Substitutions in a minibinder against a bacterial MerR family transcriptional regulator

Target sequence: MTMPAKDEPFYQISQVSKLLGITSDRLRTYEEEGLIKPYRARHSKDGKRLFSQEEIEWLEIIRELIKLGVTIPVIRVFLSCKLKSGKAFLRAKDGDILKLIEKLYLHPVYRKLIS

Starting binder, 70 residues: MPPSSSKYKKIKKYVSQLVNIANQFVEQELNDDDDDDDDDDDDDDIVELALLLLEILIHLLKAVKAILNQ

In silico complex, binder last:
């Protein structure tokens, strides 16, 4: 296999930093905040970080959510829920943003929040 | 024909409202110290709401990007 699987740890932090335009220091901060959990390579005494393609895609989402003003605690909750669901993240069934908005407006927790 | 500024403004306003709601949702869940009670077991409704908010935000991000890139 010449290409890593989407969930296979492969990319080093410097490669991810160049791909996403997120500094390595900021990526380390995201790990400390619990937004990502990269694999630690066995041969590194300091546990060199390896990232999968799925984690790179999640990091792109994190970058955009932060630009919108979503706070770090919210992103942490989103990650926790994503992991709990067990689904590969969001190939959101396109098509039906209106159905999603309708589900939101009818959601019992949401209705408590806006009441 | 450029996108209507009214449509773009409505989408941006809705995104801002959803971000505020997401931040309030998490702030309520984290700041209620007294609320770490018996219903601390994963409420499927809470997880469902969080994923729904995230999914909608991602769809709206794609829509805003498409409008700006035309």
């Amino acid at each position: 296999m010449t290409m890593p699987a989407k969930d296979e740890p492969f990319y080093q932090i410097s490669q991810v930093s160049k791909l996403l335009g997120i500094t390595s220091d900021r990526l380390r901060t995201y790990e400390e905040e619990g937004l990502i959990k990269p694999y630690r390579a066995r041969h590194s005494k300091d546990g060199k970080r390896l990232f999968s393609q799925e984690e790179i895609e999640w990091l792109e989402i994190i970058r955009e959510l932060i630009k919108l003003g979503v706070t770090i605690p919210v992103i942490r909750v989103f990650l926790s829920c994503k992991l709990k669901s067990g689904k590969a993240f969001l190939r959101a069934k396109d098509g039906d943003i209106l159905k999603l908005i309708e589900k939101l407006y009818l959601h019992p927790v949401y209705r408590k929040l806006i009441s | 024909m450029p996108p209507s500024s009214s449509k773009y403004k409505k989408i941006k306003k809705y995104v801002s409202q959803l971000v505020n709601i997401a931040n309030q949702f998490v702030e309520q869940e984290l700041n209620d110290d007294d609320d770490d009670d018996d219903d601390d077991d994963d409420d499927d409704d809470i997880v469902e709401l969080a994923l729904l908010l995230l999914e909608i935000l991602i769809h709206l991000l794609k829509a805003v990007k498409a409008i700006l890139n035309q």

The site is a mostly helical surface of the regulator. Hydrophobic target residues, including L65, L68, F78, L100, I101 and L104, lie alongside polar ones such as E64, K103 and H107. The binder meets them with two helices. All structures and binding effects here are inferred by computation, not observed in experiments.

Round 1. L52K+L54Y changes two helix 2 leucines: L52 touches target L100 and K103, and L54 touches target F78 and F89. Carrying this pair, the binder is predicted to bind far worse than the starting design. No reliable pose emerges. Placing a charge and a hydroxyl among hydrophobic side chains may be costly, though either substitution could be responsible.

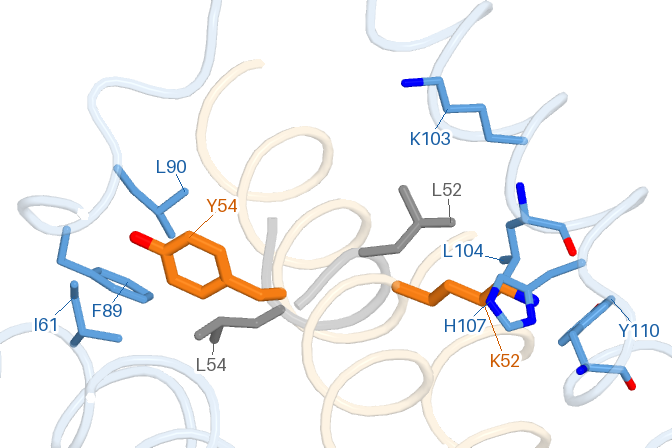
L52K+L54Y laid onto the earlier design's pose near target F89 and K103, with old side chains gray, new ones orange and target residues blue. The close-ups each come from a single predicted structure, whose polar contacts are dashed; the text follows the consensus of the predictions, so the two can differ.

Round 2. E55G removes a helix 2 side chain that lies against target L90, A92 and L100. The resulting design is modelled as a looser binder than the starting one. Its placement is uncertain. Glycine probably both gives up packing and makes the helix less stable.

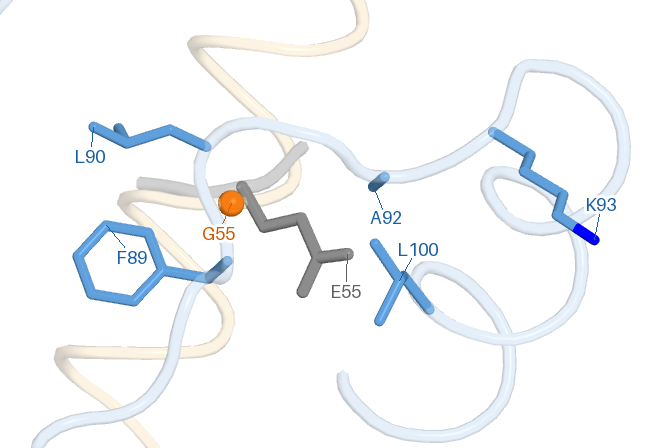
E55G with target L90, A92 and L100.

Round 3. E55H+I58E replaces the same glutamate along with I58, which rests on target I61 and L90. What the pair produces is weaker predicted binding. The complex is not dependably modelled. A carboxylate at binder position 58 may suit those nonpolar neighbours poorly, but the histidine's effect cannot be separated.

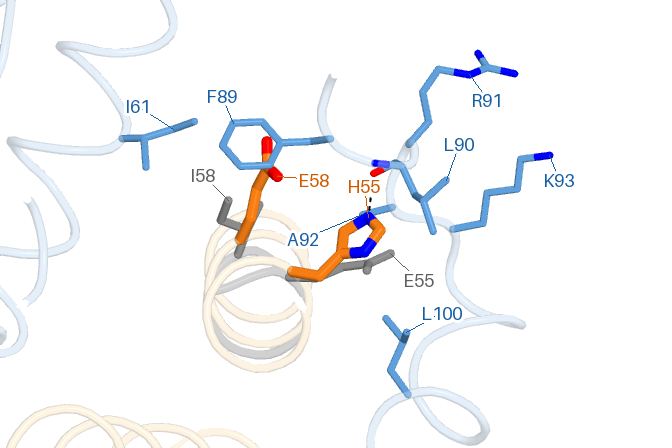
E55H+I58E with target I61, L90, A92 and L100.

Round 4. H59A shortens a helix 2 residue touching target A92, K93, D94 and I97. This variant roughly matches the starting design in computed binding and is not kept. A59 retains only target I97, and binder N23 stops packing against target T71. The histidine's wider reach apparently adds little.

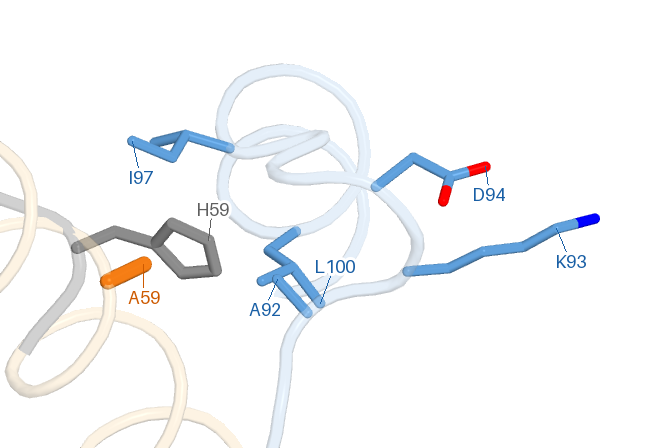
H59A with target A92, K93, D94 and I97.

Round 5. L52T changes only the leucine beside target L100 and K103. Carrying it, the binder is expected to bind worse than the starting design. No convincing pose is found. Threonine is smaller and more polar, and probably covers this patch less well.

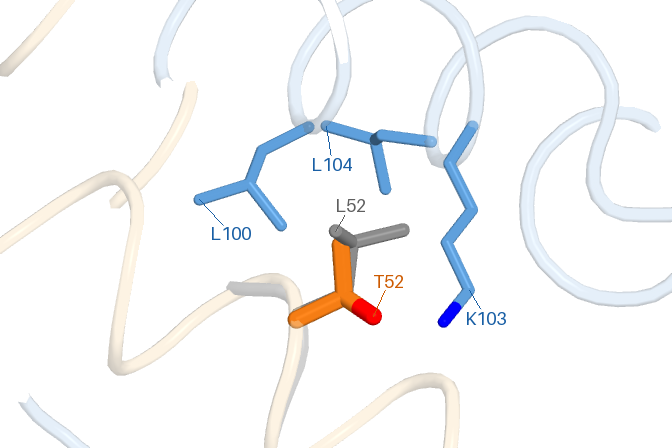
L52T with target L100, K103 and L104.

Round 6. L49F replaces a helix 2 leucine that contacts target H107, V109 and Y110. The result is a far tighter binder in the prediction, and it becomes the best design so far. F49 keeps those partners and adds target L104, suggesting that the ring fills the space more completely. Elsewhere, binder Q17 gains a hydrogen bond to target Y105, and binder Q24 and Q28 replace F25 against target L113. Binder D45 loses its backbone hydrogen bond to target H107.

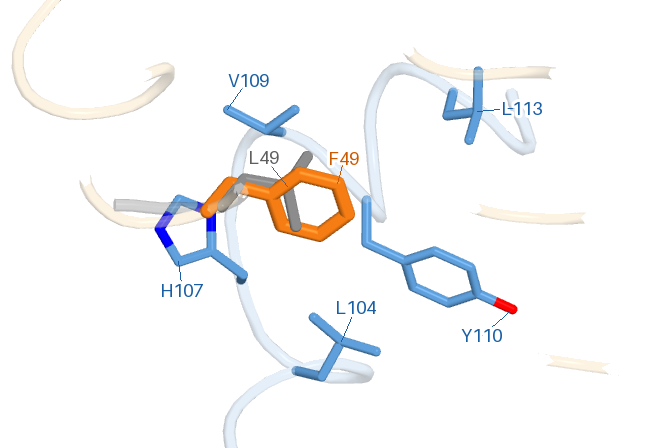
L49F with target L104, H107, V109 and Y110.

Round 7. I56R, made on the L49F design, changes a helix 2 residue set among target I97, L100, I101 and L104. What it produces is far weaker predicted binding. The binder cannot be placed with confidence, plausibly because these aliphatic neighbours offer nothing to compensate a buried charge.

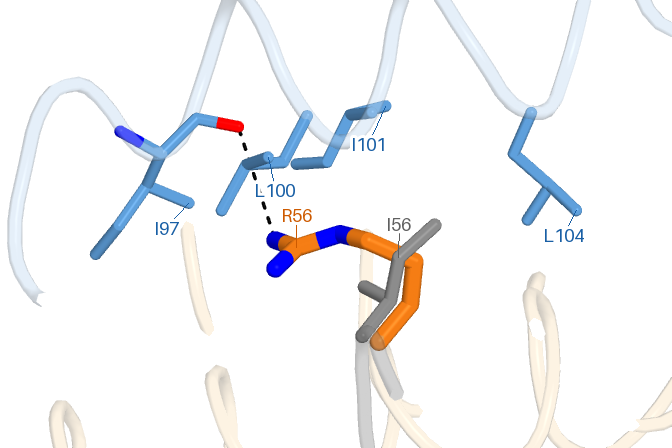
I56R with target I97, L100, I101 and L104.

Round 8. V19A trims a helix 1 residue resting on target L68, G69 and V70. This variant underperforms the best design so far in modelled binding. A19 only grazes target L68 and V70. The lost packing likely explains the decline, despite a new contact between binder E55 and target F89.

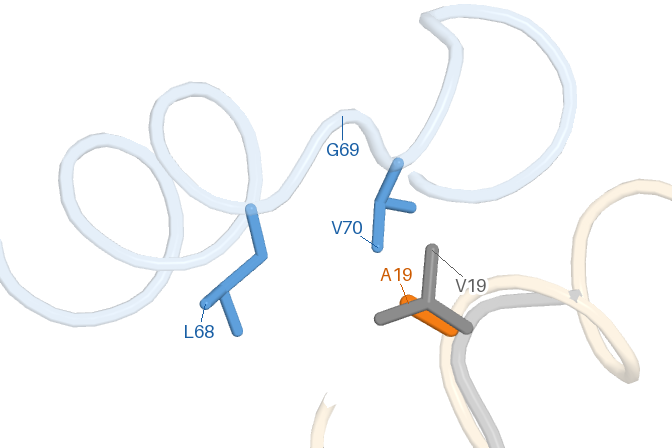
V19A with target L68, G69 and V70.

Round 9. L57F+L61R alters helix 2, where L57 touches target L65 and F78, and L61 touches target E64 and L68. Carrying both, the binder is predicted to bind better, and they join L49F in the best design so far. F57 adds target L68 and V70 to the old contacts. R61 keeps its partners and forms a salt bridge with target E64, though it also meets the like charge of target K67. Other contacts shift, with hydrogen bonds lost from binder Q17 and N23 and packing gained by binder F25, V47 and L54. Fuller packing, the charge pair or both could account for the gain.

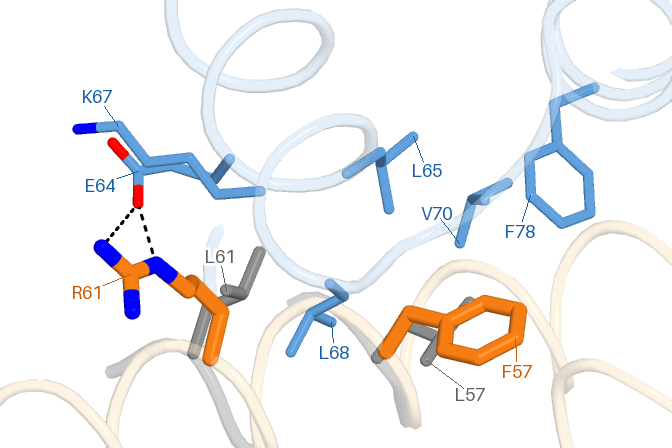
L57F+L61R with target E64, L65, K67, L68, V70 and F78.

Round 10. E29I+L52I changes helix 1 residue E29, which has no stable target contact, and L52, now against target L100, K103 and L104. The result is modelled as about as tight a binder as the best design so far, and is not kept. I29 remains unengaged and I52 keeps the same partners, while binder Y14 loses target L98. Since isoleucine branches as threonine does, L52T probably suffers from size or polarity more than from branching.

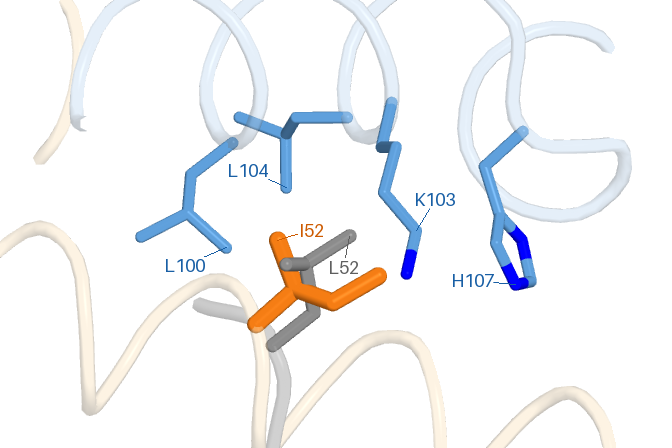
L52I with target L100, K103 and L104.

Round 11. L18W enlarges a helix 1 residue touching target I101. What it produces is essentially unaltered predicted binding, so leucine stays. W18 lies against target L65 and F78 instead. Binder V19 gains packing and binder N23 a hydrogen bond, while binder A22, V47 and L51 give up contacts. The gains and losses seem to cancel.

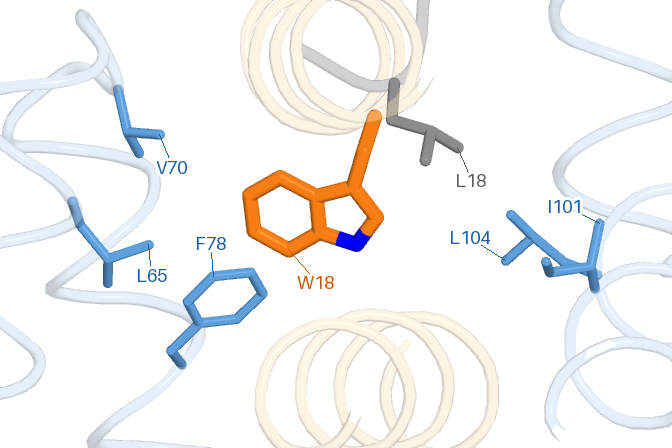
L18W with target L65, F78 and I101.

Round 12. V15L+H59Y changes helix 1 residue V15, against target L68, and H59, which now touches target I97 and hydrogen-bonds to the target K93 backbone. This variant falls far short of the best design so far in computed binding. L15 still meets target L68, and Y59 touches target A92 and I97 without the hydrogen bond. These contacts do not explain so large a drop.

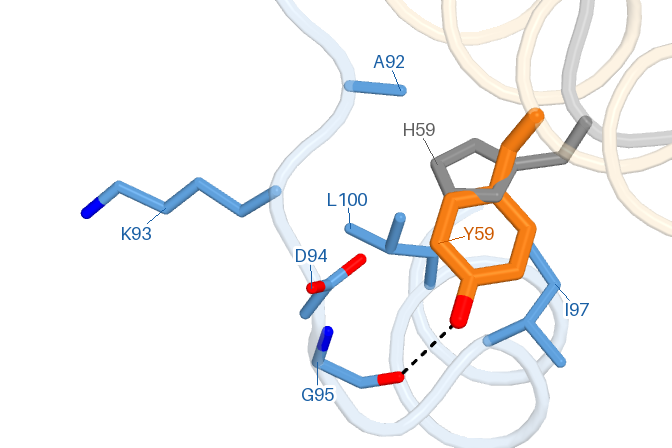
H59Y with target A92, K93 and I97.

Round 13. I56R returns, now on the design with F57 and R61, where I56 touches target L100, I101 and L104. Carrying it, the binder is again predicted to bind far worse. No trustworthy pose results. The same outcome in both backgrounds supports a need for nonpolar packing here.

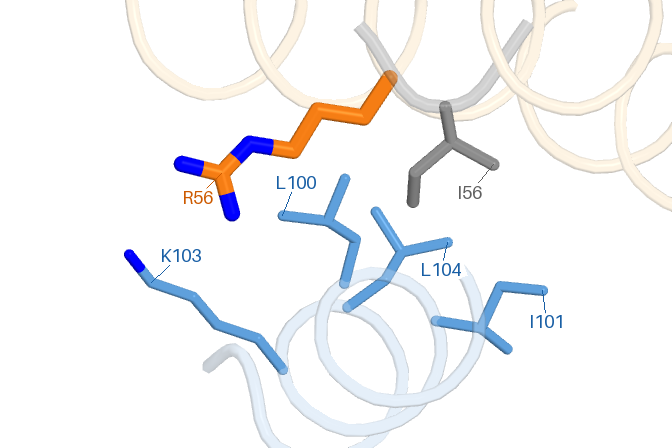
I56R laid onto the earlier design's pose, with target L100, I101 and L104.

Round 14. D34E+H59A changes a loop aspartate with no lasting target contact and the histidine that meets target K93 and I97. The result is expected to be about as tight a binder as the best design so far, and is not kept. E34 finds no steady partner, and A59 touches only target I97. The hydrogen bond thus looks dispensable, which hints that added bulk at binder position 15 or 59 is the trouble in round 12.

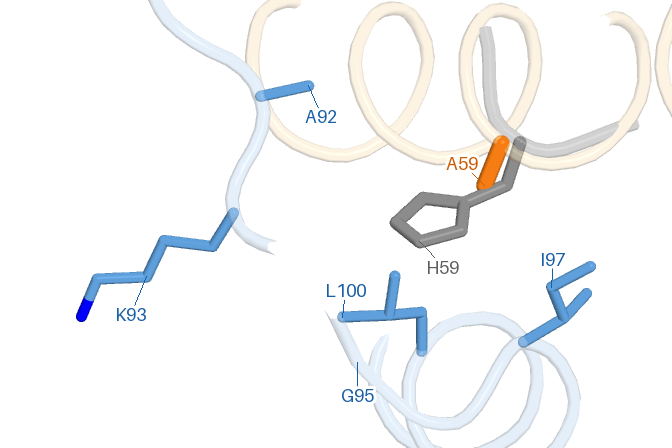
H59A with target A92, K93 and I97.

Round 15. E48R+F57Y changes helix 2 residue E48, hydrogen-bonded to target H107, and F57, set among target L65, L68, V70 and F78. What the pair produces is far weaker modelled binding. The pose is unreliable. Reversing the charge may disrupt the histidine contact, and the tyrosine hydroxyl may lack a partner, but neither is tested alone.

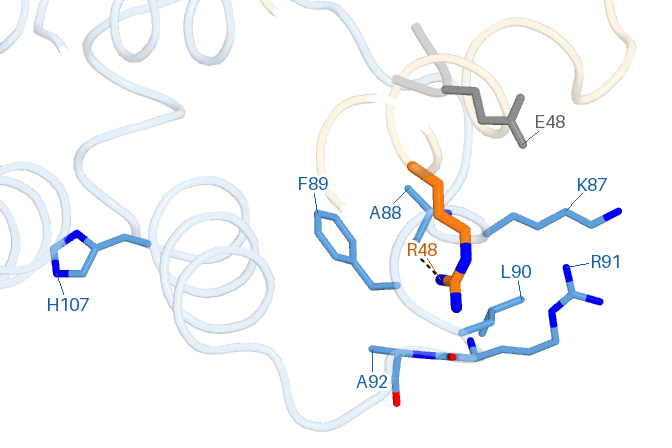
E48R with target K87, F89, R91 and H107.

Round 16. V47Q+L51E alters helix 2, where V47 touches target C81 and K84, and L51 touches target C81 and K82. This variant underperforms the best design so far in predicted binding. Q47 keeps its partners and hydrogen-bonds to the target C81 backbone, while E51 trades its neighbours for target F89 and makes no salt bridge. Binder Q17, I21 and L54 also gain contacts. Lost hydrophobic surface may outweigh these additions.

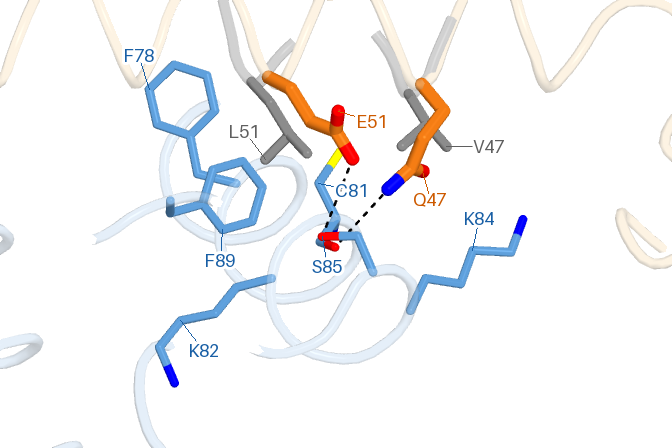
V47Q+L51E with target C81, K82, K84 and F89.

Round 17. L51K+I58K replaces that same leucine and I58, now against target I61 and A92. Carrying both lysines, the binder is predicted to bind far worse than the best design so far. No dependable pose is found. Lost hydrophobic packing or repulsion from target K82 could contribute, and the share of each substitution is unknown.

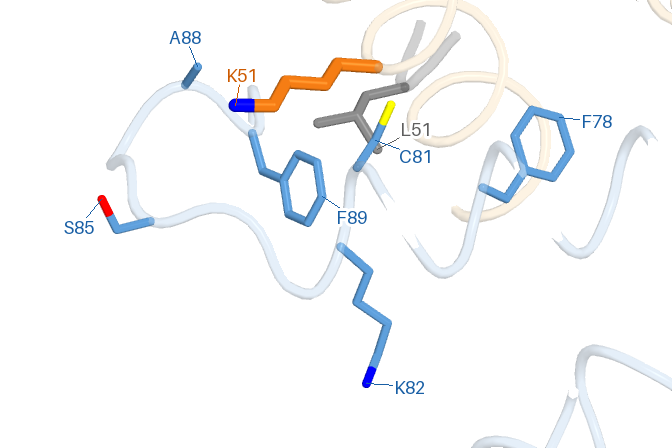
L51K with target C81, K82 and F89.

The best design overall comes from round 9 and carries L49F+L57F+L61R. It is predicted to bind far better than the starting design, with a confidently modelled interface.

Final sequence: MPPSSSKYKKIKKYVSQLVNIANQFVEQELNDDDDDDDDDDDDDDIVEFALLLLEIFIHLRKAVKAILNQ

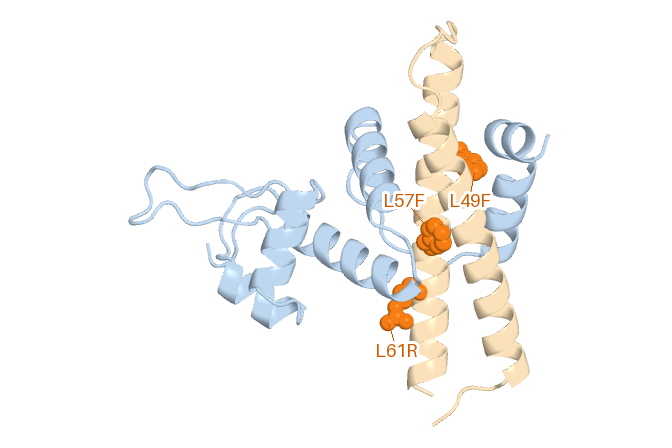
The whole final complex, with the target pale blue, the binder pale orange and the L49F, L57F and L61R side chains as orange spheres.

The predictions favor a binder whose helix 2 lays a broad hydrophobic face on this target. The clearest preference is phenylalanine at binder position 49, against target L104, H107, V109 and Y110. Phenylalanine at binder position 57 and arginine at 61 are favored as a pair, with the ring among nonpolar side chains and the charge beside target E64. Binder position 56 suits isoleucine, and 52 accepts leucine or isoleucine. On helix 1, position 19 does better with valine than alanine.

Paired substitutions give less direct support for keeping binder V15, V47, L51, L54 and I58 as they are, and E48 beside target H107. Binder position 59 tolerates alanine and 18 tolerates tryptophan, without predicted gain.

The changes to avoid in the binder are arginine at 56, threonine at 52, glycine at 55 and, more tentatively, extra bulk at 15 or 59 and polar or charged groups elsewhere within the hydrophobic face. In these models, close nonpolar packing appears to count for more than an added hydrogen bond.